Side-chain replacements in a minibinder against methylmalonyl-CoA epimerase

The target is methylmalonyl-CoA epimerase.

Target sequence: MFGPFTKLTLAVAAGTAAFFAATSGNAAEGIFRDLSPDRRDLSDLRWDKRPVLVFAPSGDSADYARQIALFEAAEAGLAERDIVVLSDVSPDRPGMLRQGFSPAGLKIVLVGKDGGVKLEQDRILRPAELFATIDAMPMRRREMSE

Starting binder sequence: SQYKELVEEFIKTIKYILGLDKEELRKNADEIREFLKLLNKFVAELEKRGLYDELVEKLEKKQKELEESKLKEVFYEIYGNS

Predicted structure:
Amino acid sequence: MFGPFTKLTLAVAAGTAAFFAATSGNAAEGIFRDLSPDRRDLSDLRWDKRPVLVFAPSGDSADYARQIALFEAAEAGLAERDIVVLSDVSPDRPGMLRQGFSPAGLKIVLVGKDGGVKLEQDRILRPAELFATIDAMPMRRREMSE
Amino acid sequence: SQYKELVEEFIKTIKYILGLDKEELRKNADEIREFLKLLNKFVAELEKRGLYDELVEKLEKKQKELEESKLKEVFYEIYGNS
């Protein structure tokens, strides 16, 4: 419905689009991204995406490679659920998020759209387990009925 | 082109939302959620560019106020575990 609130949000949306267009040439990122050590929080993703943080001791780690291969094979299911995979494979430059979770080796963290930690585990997270967890969420059920 | 005008528009919209009762918040929840996505991205970009002044500080205080308002309760009711 086109009440006063819709008018305000359309103005904000237009202004935001112009602001980003004037100052950014960056293409949209895929769903597999680096977790920058400069990142302080996930607030820019809140209500938009479900981050899955993958911490590993190096980019050459066998567990890391296996985890990413599983997620790549399930990429369509990840995209459908608004998942972005954020990888931190550089423990020698620990950012705030790595410090906050204190991984000893492999650690996988699912964060909901509400910003809450939904899963945190030190073993391989299989896509079926990930999807089952998300598909049980009320917000996910609402998304699927749209 | 002026980010300060956009900051003012975000603040105006936050103030409008803060004035809504719970029934109106429920009615507009999906649209408010879309607004929050834009707000979160805009604030993150301001930080990235090092754009910080009294007006941006006011926006960040209003953002925090909104996050701790009755909107939090309404969002839990509608969206639950997300």

All structures and binding outcomes described here are predictions, with no affinity measurements behind them.

Round 1 makes the replacement S82K in the starting binder, the first template, and is predicted to weaken binding. S82, the binder's C-terminal residue, lies against target K113, D114 and M139, with its backbone hydrogen bonded to R50 and K113. Lysine gives up this arrangement and only grazes target K118, M137 and P138, while binder N81 and R33 lose their packing against target K118 and M139, respectively. A long, positive side chain probably fits poorly in a site bordered by basic residues. S82 is retained.

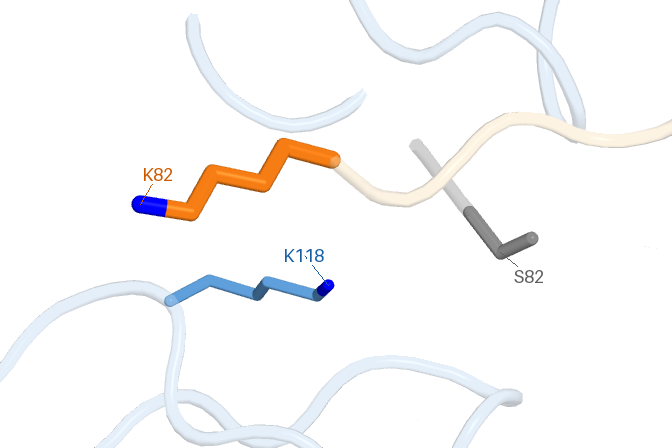
S82K near target K118, with the old binder laid onto the new pose, the old side chain in gray, the new one in orange and the target residue in blue. In every panel, a dashed line is a polar contact in that particular model; a bond that most other predictions lack is treated as absent in the text.

Round 2 combines L36A, E45L and S82A, and the variant is expected to be a far weaker binder. In the template, binder L36 rests on target W47, binder E45 lies against target F19 and F20, and S82 secures the binder's tail. The variant cannot be placed reliably on the target, so its contacts are unknown. Shortening L36 could remove nonpolar cover from the tryptophan, but the loss cannot be assigned to any one replacement. All three are discarded.

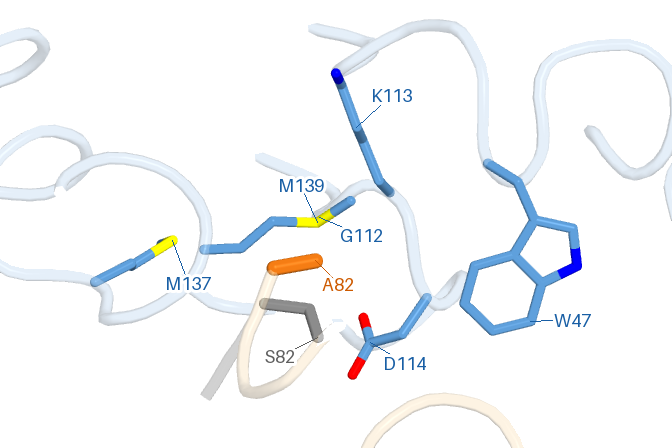
S82A with target W47, G112, K113, D114, M137 and M139.

In round 3, the Y16M variant is predicted to bind more tightly. Y16, in binder helix 1, meets target P4, F5 and L8, and methionine keeps the contacts with F5 and L8. No new contact accounts for the gain, although a flexible, nonpolar side chain may settle against this hydrophobic patch more easily than a rigid ring bearing a hydroxyl. The variant becomes the template.

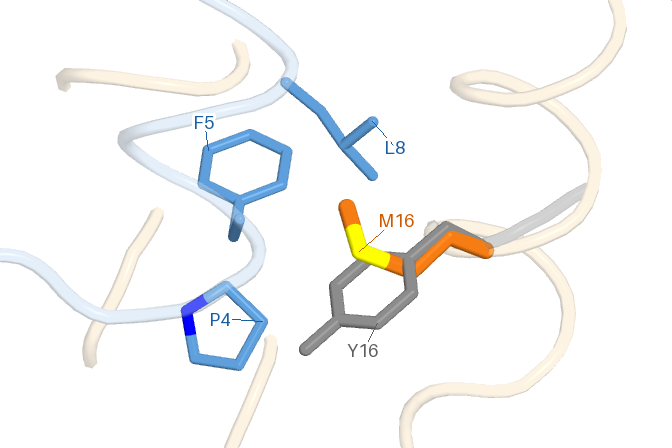
Y16M with target P4, F5 and L8.

Round 4 introduces Q2F, which leaves predicted binding about the same. Q2, at the start of binder helix 1, has no persistent partner on the target, whereas phenylalanine reaches target G15, A18 and F19. Added nonpolar contact at this edge of the interface appears insufficient to make a difference, and the template keeps Q2.

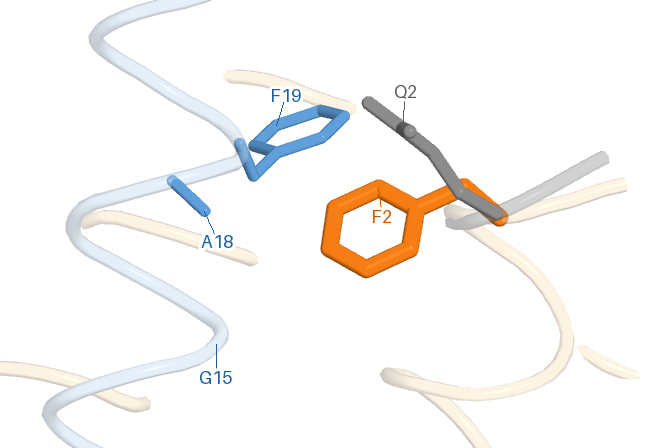
Q2F with target G15, A18 and F19.

Round 5 brings together L38I, E45L and F75Y, and the variant underperforms in silico. Each position keeps its target partners: A13 and T16 for residue 38, F19 and F20 for residue 45, and W47 for residue 75. The losses appear elsewhere, as binder K12, E31 and R49 cease to rest against target L8, F5 and F19, respectively. The altered side-chain shapes may shift how the helices sit, though the responsible replacement is not isolated. The template is unchanged.

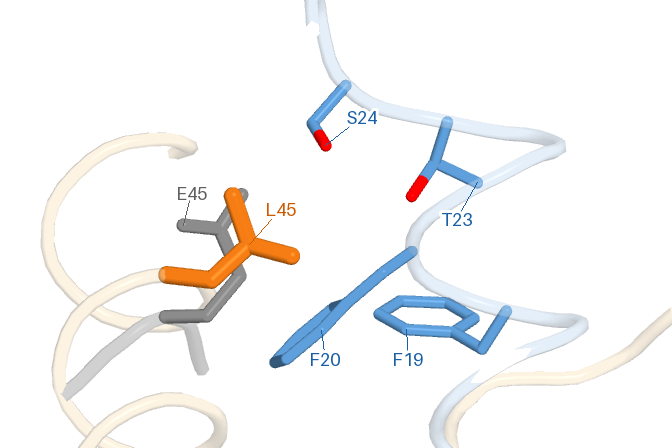
E45L with target F19, F20, T23 and S24.

For E31V, F75W and Y79M in round 6, the predicted effect is strongly negative. In the template, E31 of helix 2 touches target F5, while in helix 4, F75 meets target W47 and Y79 meets target W47, M139 and R142. The modelled complex of the variant is too uncertain to interpret. Disturbing the F5 and W47 regions together may be more than the interface can absorb, and none of the replacements is kept.

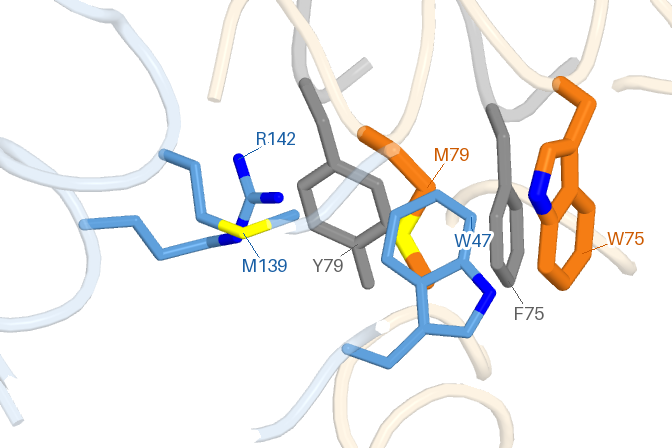
Y79M and F75W with target W47, M139 and R142.

Round 7 tests N40L, and the predicted effect is neutral. In this template, N40 of helix 2 only brushes target S43, D44, R46 and W47. Leucine makes fuller contact with S43 and R46, but these polar residues may offer little reward for a hydrophobic side chain. N40 stays in the template.

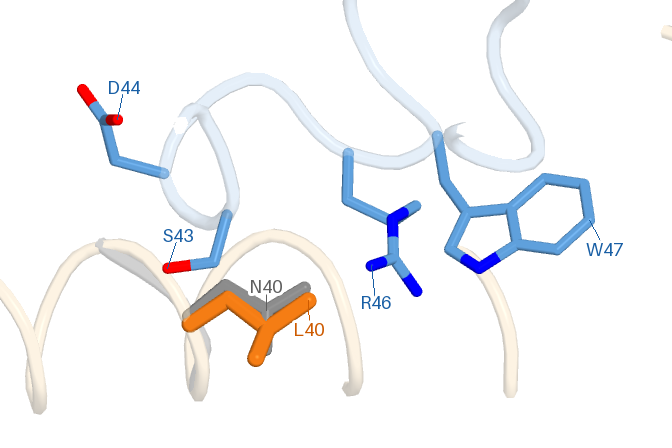
N40L with target S43, D44, R46 and W47.

With Y3I in round 8, the variant performs about as well as the template in silico. Either side chain at this helix 1 position lies against target F19, which suggests that the contact does not require an aromatic ring. At the other end of the binder, N81 loses its packing against target K118. The replacement is not adopted.

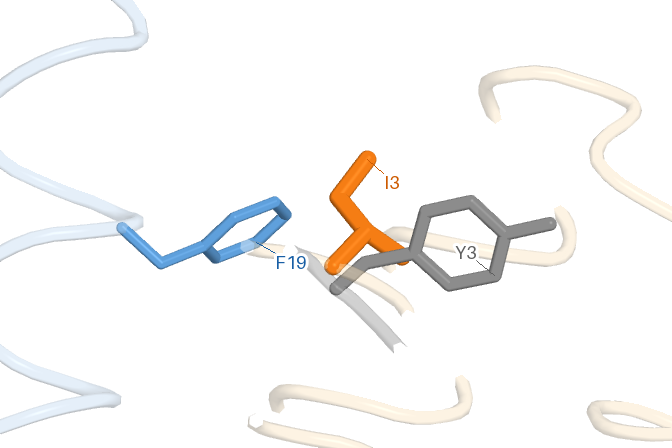
Y3I with target F19.

Round 9 makes the replacement L38Y, and the variant is expected to bind about as tightly as the template. Tyrosine preserves the contacts of this helix 2 position with target A13 and T16, and binder A44 comes to rest on target D44. The site seems to have room for a larger residue without benefiting from it, so L38 remains.

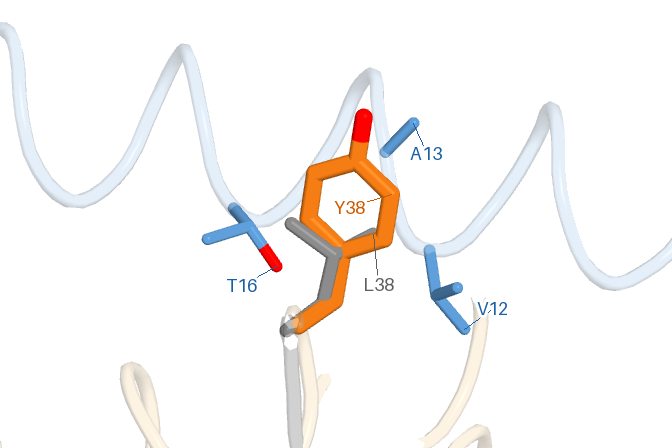
L38Y with target V12, A13 and T16.

Round 10 combines M16E, E31D and L36F, a set predicted to weaken binding greatly. Glutamate at binder position 16 still reaches target L8 but loses F5, and the shorter aspartate at position 31 only skims target F5 and T6. Binder F36 meets target W47 as the leucine does. A plausible reading is that F5 loses cover from both helices while a charge is placed beside a hydrophobic patch, although the individual effects are not separated. The set is discarded.

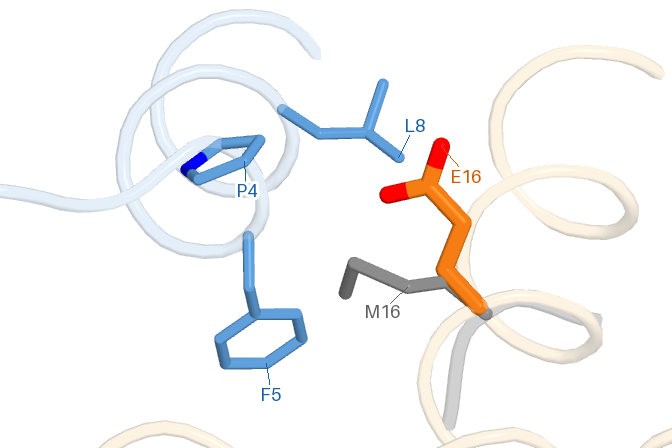
M16E with target P4, F5 and L8.

In round 11, I78V outperforms the template in silico. Both isoleucine and valine at this helix 4 position make only glancing contact with target R142, so the local contacts do not explain the result. Elsewhere, binder A44 gains contact with target D44, and binder S82 exchanges its packing against target K113 and D114 for a hydrogen bond to the D114 backbone. The smaller residue may act indirectly by letting the tail settle differently. I78V joins Y16M in the template.

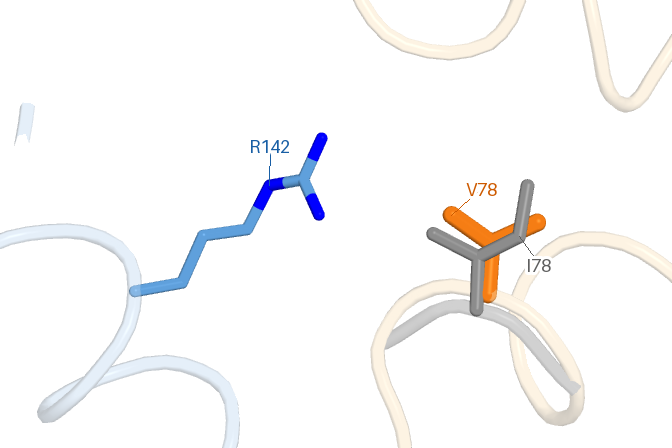
I78V with target R142.

Round 12 introduces F10Y, L38M and Y79Q, and the variant is predicted to bind much more weakly. Binder Y10 keeps the contact with target V12 and adds a hydrogen bond to T16. Binder L38 touches target V12, A13 and T16 in this template, but methionine retains only A13. At binder position 79, glutamine meets target W47 and M139 and loses the tyrosine's contact with R142. Reduced packing at position 38 or 79 may outweigh the new hydrogen bond, and the template stays as it is.

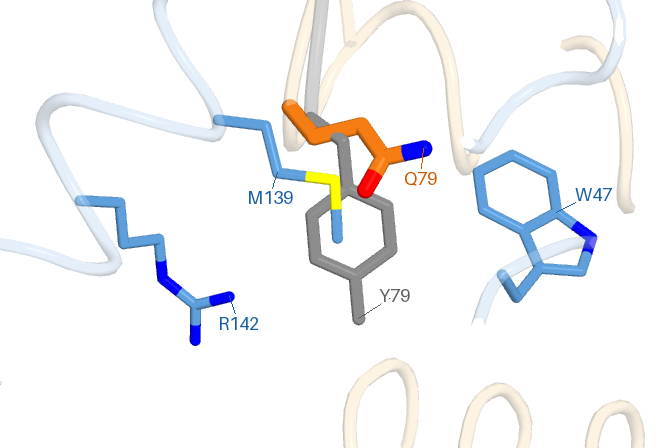
Y79Q with target W47, M139 and R142.

Round 13 pairs F10Y with T13A and R33L, and the predicted effect is positive. Binder Y10 again forms a hydrogen bond to target T16, while binder A13 touches target L8 more lightly than the threonine does. Binder L33 preserves the arginine's contacts with target W47 and M139 and removes a positive charge that lies near target R142 in the starting design, which may relieve repulsion. Binder M16 also gains contact with target P4, and binder N40 forms a hydrogen bond to the target R46 backbone. No single replacement can take the credit, but the presence of F10Y here points to L38M, Y79Q or both as the likelier cause of the loss in round 12. All three replacements enter the template.

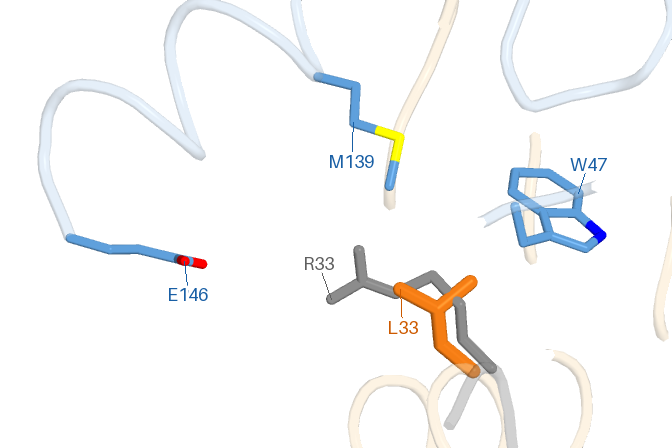
R33L with target W47, M139 and E146.

The round 14 variant, carrying E9L, L20M and R49Q, is expected to be a stronger binder. E9 in binder helix 1 makes only marginal contact with target L8 and V12, whereas leucine sits against L8 and A11. In the following binder loop, L20 has no lasting target contact, but methionine reaches target F5. Binder Q49 trades the arginine's packing against target F19 for a light touch on F19 and T23. Fuller coverage of the target's hydrophobic N-terminal helix plausibly explains the gain, though the contributions are not resolved. The set is carried forward.

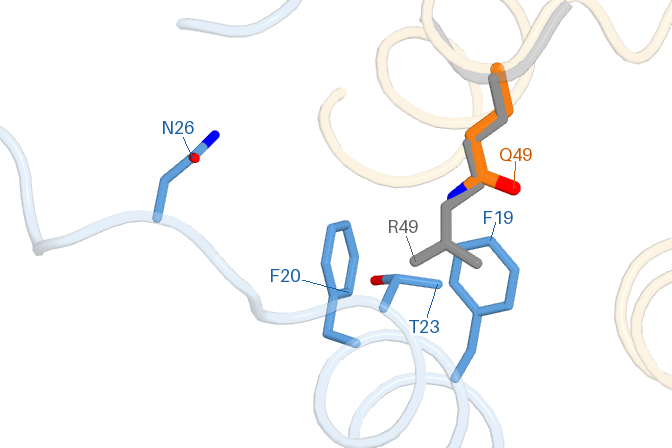
R49Q with target F19, F20, T23 and N26.

Round 15 applies L6I, L33V and K41M, and the variant underperforms in silico by a wide margin. Binder I6 retains the contacts with target G15 and F19. The shorter V33, however, loses target M139 and scarcely reaches W47. Binder M41 still lies against target F20 but cannot form the lysine's salt bridge with target D48, and the contact between binder A44 and target D44 disappears. These changes suggest a loosened hold on the W47 and D48 loop, perhaps compounded by the lower helix propensity of β-branched residues. None is retained.

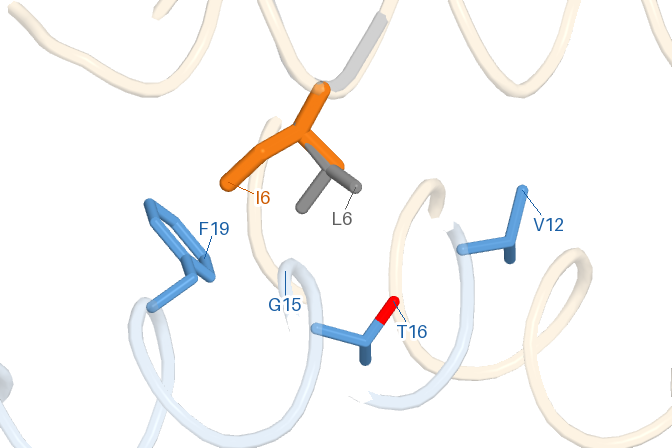
L6I with target V12, G15, T16 and F19.

In round 16, F75P is predicted to weaken binding severely. Binder F75 rests against target W47, whereas proline makes no sustained contact with the target. Nearby, binder Y79 loses its backbone hydrogen bond with target M139 and its contact with R142, and binder F35 loses target T9. New contacts made by the binder's N81 and S82 do not compensate. Proline removes the aromatic ring and lacks a backbone amide hydrogen, so it probably both uncovers W47 and distorts helix 4. The template keeps F75.

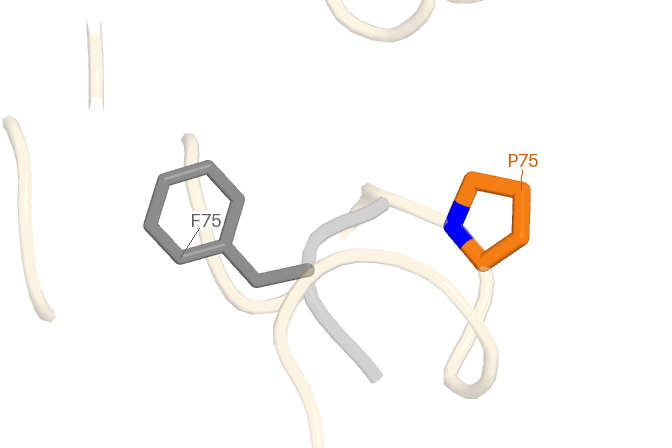
F75P with the old binder laid onto the new pose and no target residue close enough to be drawn.

The best design overall is the round 14 variant, which carries E9L, F10Y, T13A, Y16M, L20M, R33L, R49Q and I78V. It is predicted to bind far more tightly than the starting binder, and its interface is modelled with confidence.

Final binder sequence: SQYKELVELYIKAIKMILGMDKEELRKNADEILEFLKLLNKFVAELEKQGLYDELVEKLEKKQKELEESKLKEVFYEVYGNS

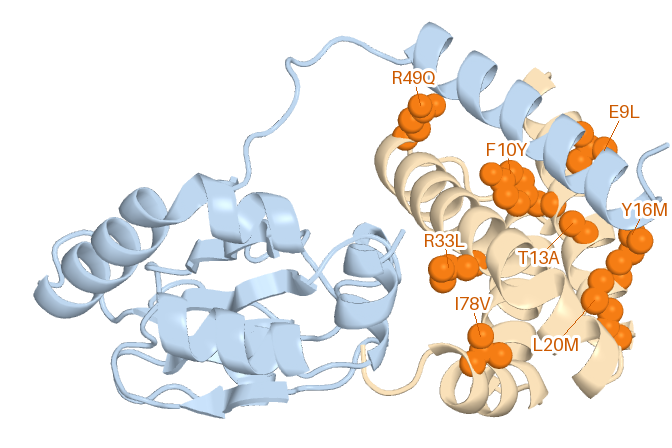
The whole final complex, with the target in pale blue, the binder in pale orange and the side chains that differ from the start as orange spheres.

Taken together, the predictions favor a binder that covers the target helix from P4 to F20 with mostly nonpolar side chains. Binder M16, I17, M20 and I32 surround target F5, binder L9 covers target L8 and A11, and binder L6 and F42 meet target F19. Of these choices, only methionine at position 16 is supported by a replacement made alone. Polar groups fit where the target offers a threonine, with binder Y10 hydrogen bonded to T16 and binder E31 to T6 and T9. Larger or more hydrophobic residues at binder positions 2, 38 and 40 bring no predicted gain in the forms tested.

Around target W47 and M139, the predictions favor leucines at binder positions 33 and 36, aromatic residues at 75 and 79, and valine over isoleucine at 78. Complementary charges border this patch, pairing binder K41, D30 and E47 with target D48, R142 and R40, respectively, and a small serine at position 82 suits the hydrogen-bonded tail. The clearest things to avoid are proline at binder position 75 and lysine at 82. With less certainty, because the replacements come in combination, the predictions also disfavor a charge at position 16, shorter side chains at 31 and 33, and loss of the K41 salt bridge or the Y79 ring.